# Fitting a minibinder to an archaeal tRNA-specific adenosine deaminase

The surface this binder covers lies near the N-terminus of an archaeal tRNA-specific adenosine deaminase. It is a stretch of helix carrying a tryptophan among charged side chains, bordered by charged loop residues. The 84-residue minibinder meets it with its first and third helices.

Target sequence: MRQITDKWEIEEAQRYLDLAADEALNSNCKKSPRGVIIINNDEIIGRGHNRAMNSLADKYCNPCIRENIKDNTQMDLCPAVHAEMMAILEAEKEKLPGSTMYHIKVKSNELVPSGKPSCSPCSKLISLSGIKELILWHDKGYFAYKSNELIGLSIDYFLKED

Starting binder: NPGLDPAIFDRAHEVFVAAMAKLDRGEKLTDAEIAEVERQAPAAQRYFELLEAELGPDDEEMNISWDGFRRARNRLRRRIAASQ

A model of the two together, with the target as the first chain:
């Protein structure tokens, strides 16, 4: 991973993360809306937000059954499809190789810094899709992750937590 | 070397950011603003070419910044064409 410090890359990251935040507004998750935009050659080739089918959201998300669970545990208790998965499934697949994914968290219509890399299942899908990089916003700034390092980083994150 | 003045890079960035902000608000650029964008783009490209001659082709920071500039230039040109 590397921190983005170049002013051209910062402007680009801010631009596409703002578009990803707009996508997150379509989420039916009240706890942690997420948005994703996939860019190839300055074109949006895929977009997604985390969403559960309405009947599942009514049953498990109002209220959220994970409300008091640590973010890094019991991921199977969330019925929502992740924003990353939705974006990849909707993408023009021939344009995924070499593309860049932008992922953002939103809460109460405000951008929220990520505390960790992508989840393990999403990391595998991002790697297999041919996406080149994942862009995240952390407390310290914008970061670019090569897709081939995400699986290891996801594993290492869980090993350090517990 | 006067062609390696960081102000050349900074001026292009300022011009591009201002132009994109206007287009993001749904406004059109004036002919003078378009002309300034088209003047600043080759100036920034020449700055990077001279920097490559100084640092060599494999300087990582230079290549990251140069690629970022190219993407910003291409995006801005597409937005201008679409808006005019």
């Amino acid at each position: 991973m590397r921190q983005i410090t170049d002013k051209w890359e910062i402007e680009e990251a801010q631009r596409y993360l703002d578009l990803a935040a707009d996508e997150a507004l379509n989420s039916n998750c009240k706890k942690s809306p997420r948005g994703v935009i996939i860019i190839n050659n300055d074109e949006i080739i895929g977009r997604g937000h985390n969403r559960a089918m309405n009947s599942l959201a009514d049953k498990y998300c109002n209220p959220c059954i994970r409300e008091n669970i640590k973010d890094n545990t019991q991921m199977d208790l969330c019925p929502a499809v992740h924003a990353e998965m939705m974006a990849i499934l909707e993408a023009e697949k021939e344009k995924l190789p070499g593309s860049t994914m932008y992922h953002i968290k939103v809460k109460s219509n405000e951008l929220v810094p990520s505390g960790k890399p992508s989840c393990s299942p999403c990391s595998k899908l991002i790697s297999l899709s041919g996406i080149k990089e994942l862009i995240l916003w952390h407390d310290k700034g914008y970061f670019a992750y090569k897709s081939n390092e995400l699986i290891g980083l996801s594993i290492d994150y869980f090993l350090k937590e517990d | 070397n006067p062609g390696l003045d960081p102000a050349i890079f900074d001026r292009a960035h300022e011009v591009f950011v201002a132009a994109m902000a206007k287009l993001d608000r749904g406004e059109k650029l004036t002919d003078a603003e378009i002309a300034e964008v088209e003047r600043q783009a080759p100036a920034a490209q020449r700055y990077f070419e001279l920097l490559e001659a100084e640092l060599g082709p494999d300087d990582e920071e230079m290549n990251i910044s140069w690629d970022g500039f190219r993407r910003a230039r291409n995006r801005l040109r597409r937005r201008i064409a679409a808006s005019q």

Nothing here has been tested at the bench: the structures and all changes in binding come from computation. Each candidate carries one mutation in the binder and is compared with the parent, the best design up to that point.

## Charged contacts on both helices

The first candidate, p.Arg75Tyr on helix 3, gives a predicted loss. In the parent, Arg75 forms salt bridges with the target's Glu11, Glu12 and Asp42, while lying against the like-charged Arg15. With tyrosine, the complex has no reliable predicted arrangement. A neutral ring probably cannot replace a positive charge among these carboxylates.

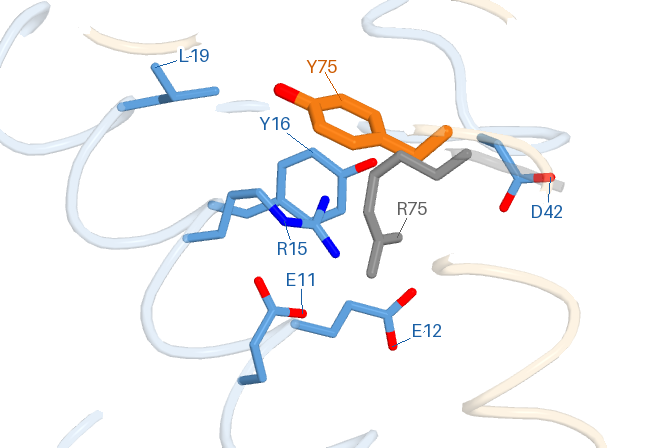
The p.Arg75Tyr site near target Glu11, Glu12, Arg15 and Asp42, with the old side chain gray, the new one orange and target residues blue. Here and below, any dashes link polar atoms that lie close in one sampled model; the text goes by what most predictions agree on, which may be fewer bonds.

On helix 1, p.Asp10Leu brings a large predicted loss. The aspartate pairs with the target's Lys7, and the leucine variant cannot be placed with confidence. Leucine is similar in size but uncharged, which suggests that the ion pair matters.

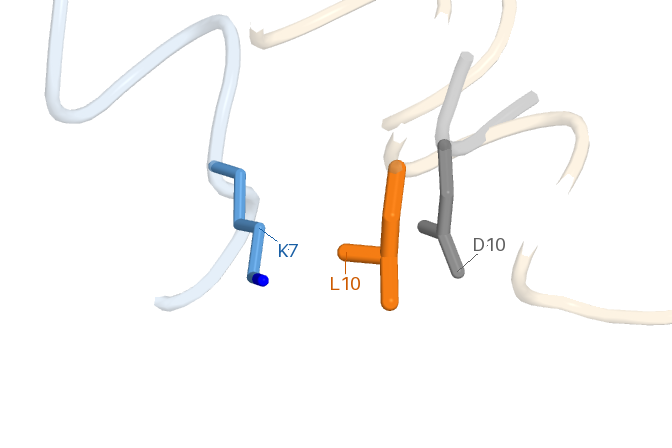
The p.Asp10Leu site beside target Lys7.

## Helix 3 and the target's Trp8

With p.Gly68Phe comes a predicted gain. Glycine only grazes the target's Trp8, whereas phenylalanine rests against Trp8, Glu9 and Glu12. The ring probably fills empty space, covering the indole and the nonpolar stems of the glutamates. Binder Ile64 loosens its contact with target Glu9, and binder Arg71 stops nestling against target Glu12 but keeps its salt bridge. This candidate becomes the parent.

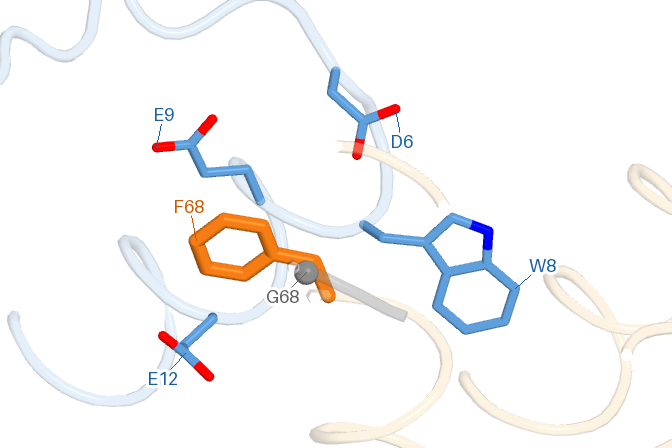
The p.Gly68Phe site with target Asp6, Trp8, Glu9 and Glu12.

A turn along the helix, p.Ala72Arg causes a large predicted loss. Alanine's methyl group touches the target's Trp8, and with arginine no dependable binding mode emerges. Target acids are nearby, but the spot may be too tight for a long, charged side chain.

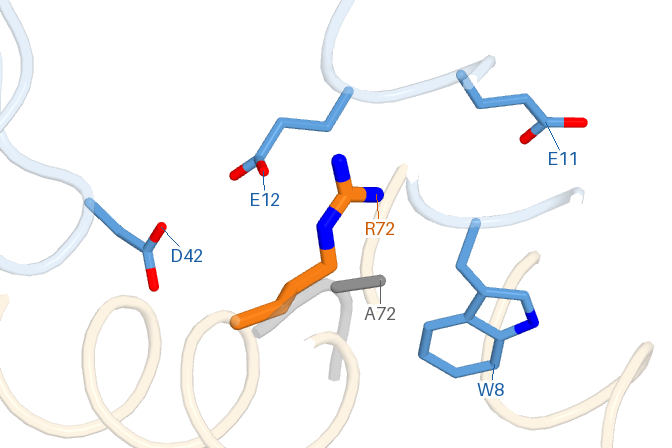
The p.Ala72Arg site with target Trp8, Glu11, Glu12 and Asp42.

For p.Phe69Leu, the predicted loss is also steep. Phe69 lies against the target's Trp8, and the leucine variant's placement is uncertain. Being hydrophobic seems insufficient here, so the ring's breadth or flat shape may be what counts.

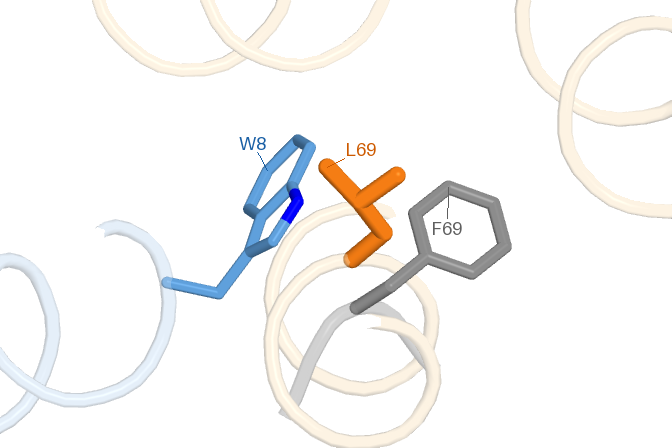
The p.Phe69Leu variant overlaid on the parent's pose, beside target Trp8.

## Helix 3 and the target's acids

The mutation p.Arg78Asn produces a large predicted loss. Arg78 makes a salt bridge to Asp42 in a target loop, and with asparagine the modelled docking is unreliable. The shorter, neutral amide presumably lacks the reach and charge for that pairing.

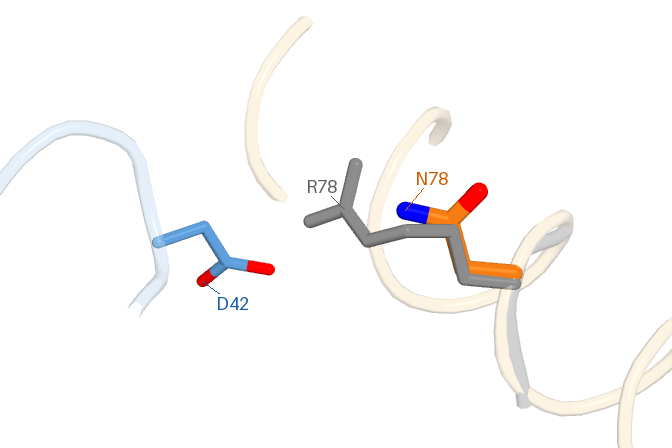
The p.Arg78Asn variant overlaid on the parent's pose, near target Asp42.

Next, p.Arg75Ala leads to a heavy predicted loss. A methyl group cannot reproduce arginine's bridges to the target's Glu11, Glu12 and Asp42, and no convincing complex is found. Any relief from repulsion by target Arg15 appears to be outweighed.

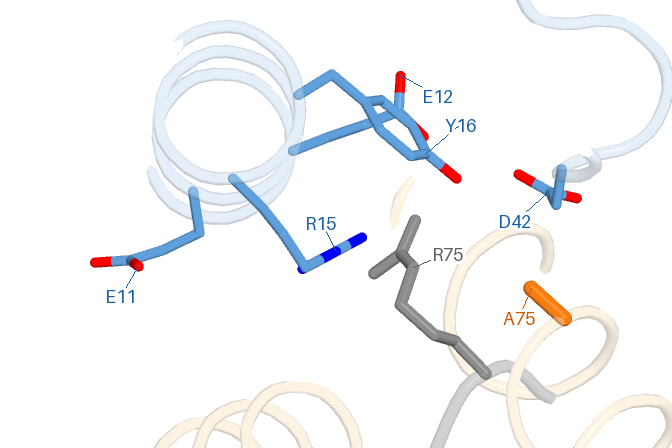
The p.Arg75Ala site with target Glu11, Glu12, Arg15 and Asp42.

A large predicted loss follows p.Phe68Lys. The parent's ring covers the target's Trp8, Glu9 and Glu12, while the lysine variant has no trustworthy pose. Lysine might seem a good match for the glutamates, but the results with glycine, phenylalanine and lysine point to a need for broad nonpolar surface.

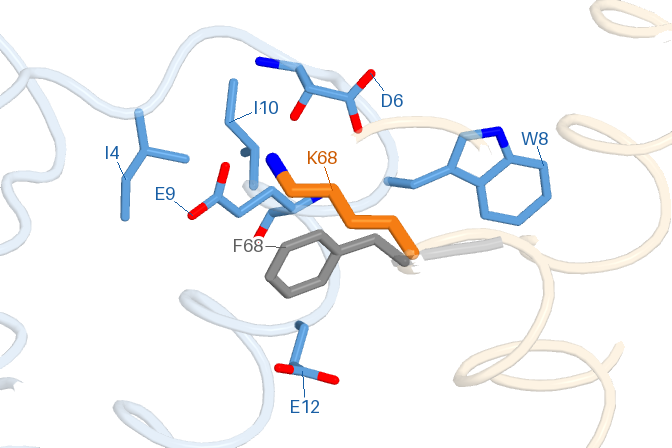
The p.Phe68Lys variant overlaid on the parent's pose, with target Trp8, Glu9 and Glu12.

The candidate with p.Arg75His shows a large predicted loss. Histidine still touches the target's Arg15 and Asp42 and hydrogen-bonds to the latter, but arginine's salt bridges are gone. Binder Asp24 also loses its bridge to target Arg15. Like tyrosine and alanine, the mostly neutral histidine seems unable to stand in for a long, positive side chain.

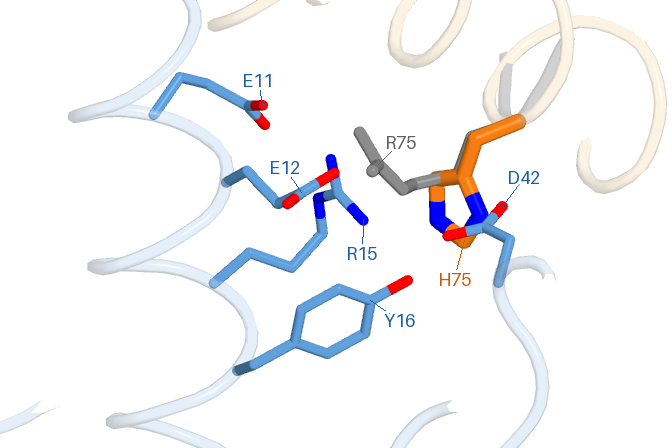
The p.Arg75His site with target Glu11, Glu12, Arg15 and Asp42.

## Beside the target's Arg15 and Glu12

Back on helix 1, p.Met20Gln registers a predicted loss. Methionine leans on the target's Arg15, and glutamine trades that for a hydrogen bond to Glu11. Binder Arg75 also sits less snugly against target Asp42. An exposed hydrogen bond competes with water, so it may be worth less than the nonpolar contact it replaces.

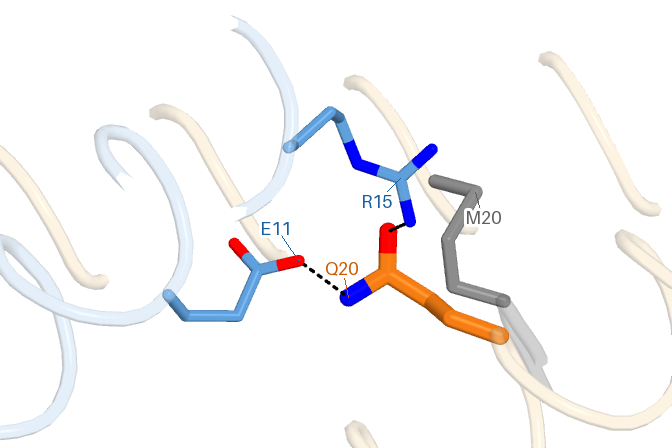
The p.Met20Gln site with target Glu11 and Arg15.

On helix 3, p.Arg71Tyr results in a large predicted loss. Arginine pairs with the target's Glu12, and tyrosine leaves the binder's position in doubt. The missing charge is a likely cause, though the ring may also fit poorly.

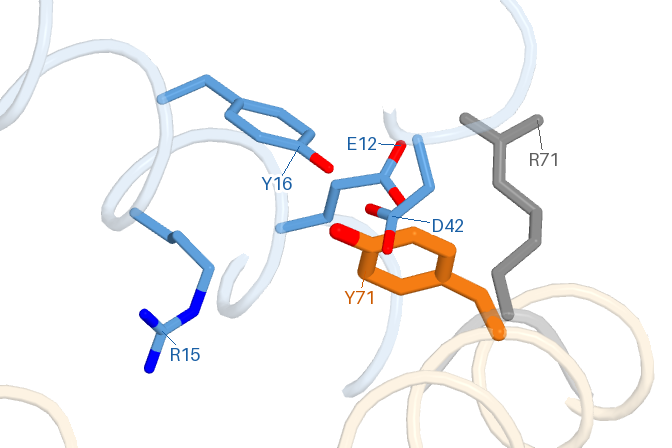
The p.Arg71Tyr variant overlaid on the parent's pose, with target Glu12, Arg15, Tyr16 and Asp42.

## Toward the target's N-terminus

The mutation p.Ile64Arg yields a predicted gain. In the parent, isoleucine only brushes the target's Glu9. Arginine lies against the target's Arg2, bringing like charges close, while binder Arg75 loses its snug fit against target Asp42. These contacts do not readily explain the gain. This candidate is the new parent.

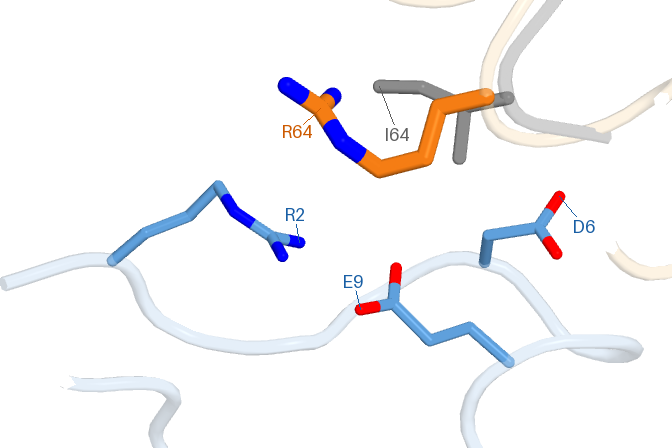
The p.Ile64Arg site with target Arg2, Asp6 and Glu9.

On helix 1, p.Phe9Asp delivers a predicted gain. Phenylalanine rests on the target's Lys7 and Trp8, whereas aspartate forms a salt bridge with the lysine and a hydrogen bond with the tryptophan. Binder Arg64 now also pairs with target Glu9. Matching the polar groups here seems more useful than covering them, although the new Arg64 bridge may contribute. The mutation is carried forward.

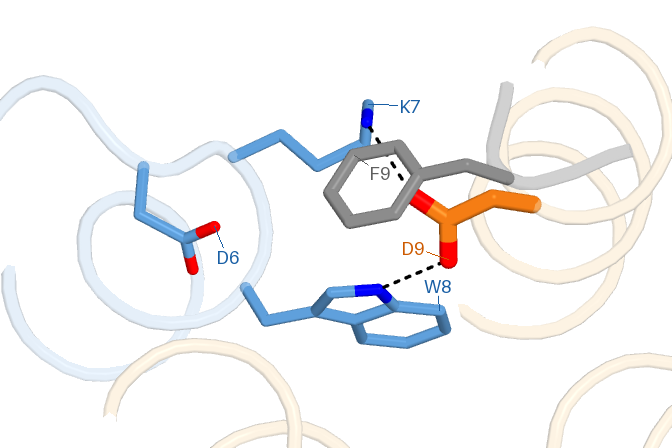
The p.Phe9Asp site with target Asp6, Lys7 and Trp8.

## Along the target helix at Glu12 and Trp8

The substitution p.Arg71Lys amounts to a predicted loss. Both side chains form a salt bridge with the target's Glu12, so the contacts leave the difference unexplained. Arginine's longer reach and broad guanidinium group may offer better geometry than lysine's amine.

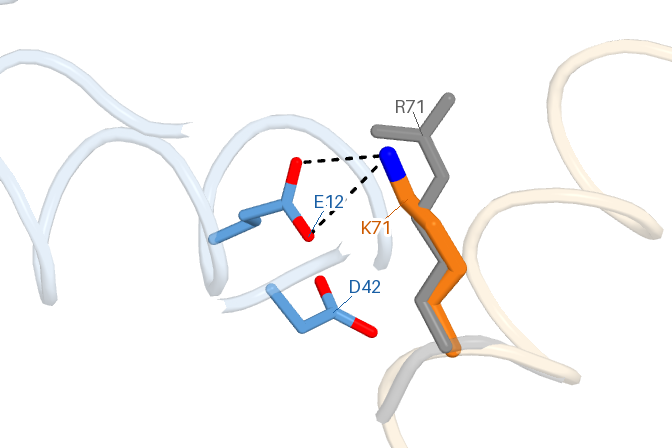
The p.Arg71Lys site with target Glu12 and Asp42.

From p.Ala12Leu on helix 1 comes a large predicted loss. Leucine touches the target's Trp8 just as alanine does, but binder Met20 loses contact with target Arg15. The added bulk may nudge the helix out of place.

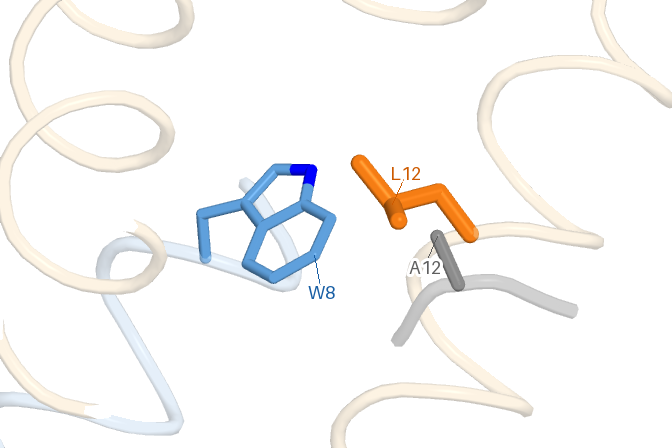
The p.Ala12Leu site beside target Trp8.

## The whole interface

The best design combines p.Gly68Phe, p.Ile64Arg and p.Phe9Asp. It represents a large predicted gain over the start, and its interface is modelled with confidence.

Final binder: NPGLDPAIDDRAHEVFVAAMAKLDRGEKLTDAEIAEVERQAPAAQRYFELLEAELGPDDEEMNRSWDFFRRARNRLRRRIAASQ

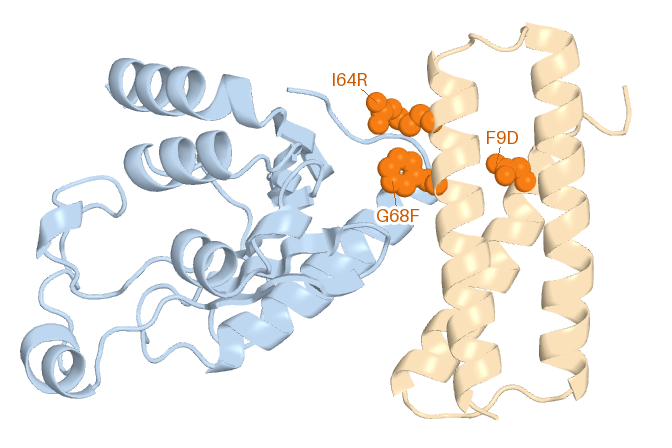
The final complex, with the target pale blue, the binder pale orange and the side chains of p.Phe9Asp, p.Ile64Arg and p.Gly68Phe as orange spheres.

The predictions favor a close-fitting pocket around the target's Trp8, with aromatic rings at binder positions 68 and 69 and small alanines at 12 and 72. Binder His13 and Phe16 line the pocket too, but neither is varied here.

Around that pocket, the predictions favor complementary charge. Binder Asp9 and Asp10 meet target Lys7, while binder Arg71, Arg75 and Arg78 serve the acidic patch of Glu11, Glu12 and Asp42. Methionine is preferred to glutamine at binder position 20, beside target Arg15. Arginine is preferred to isoleucine at 64, for less certain reasons.

The changes to avoid, according to these predictions, are enlarging the pocket's alanines, replacing its rings with leucine or lysine, and neutralizing the binder's side of those salt bridges. At position 71, even lysine is expected to bind less well than arginine.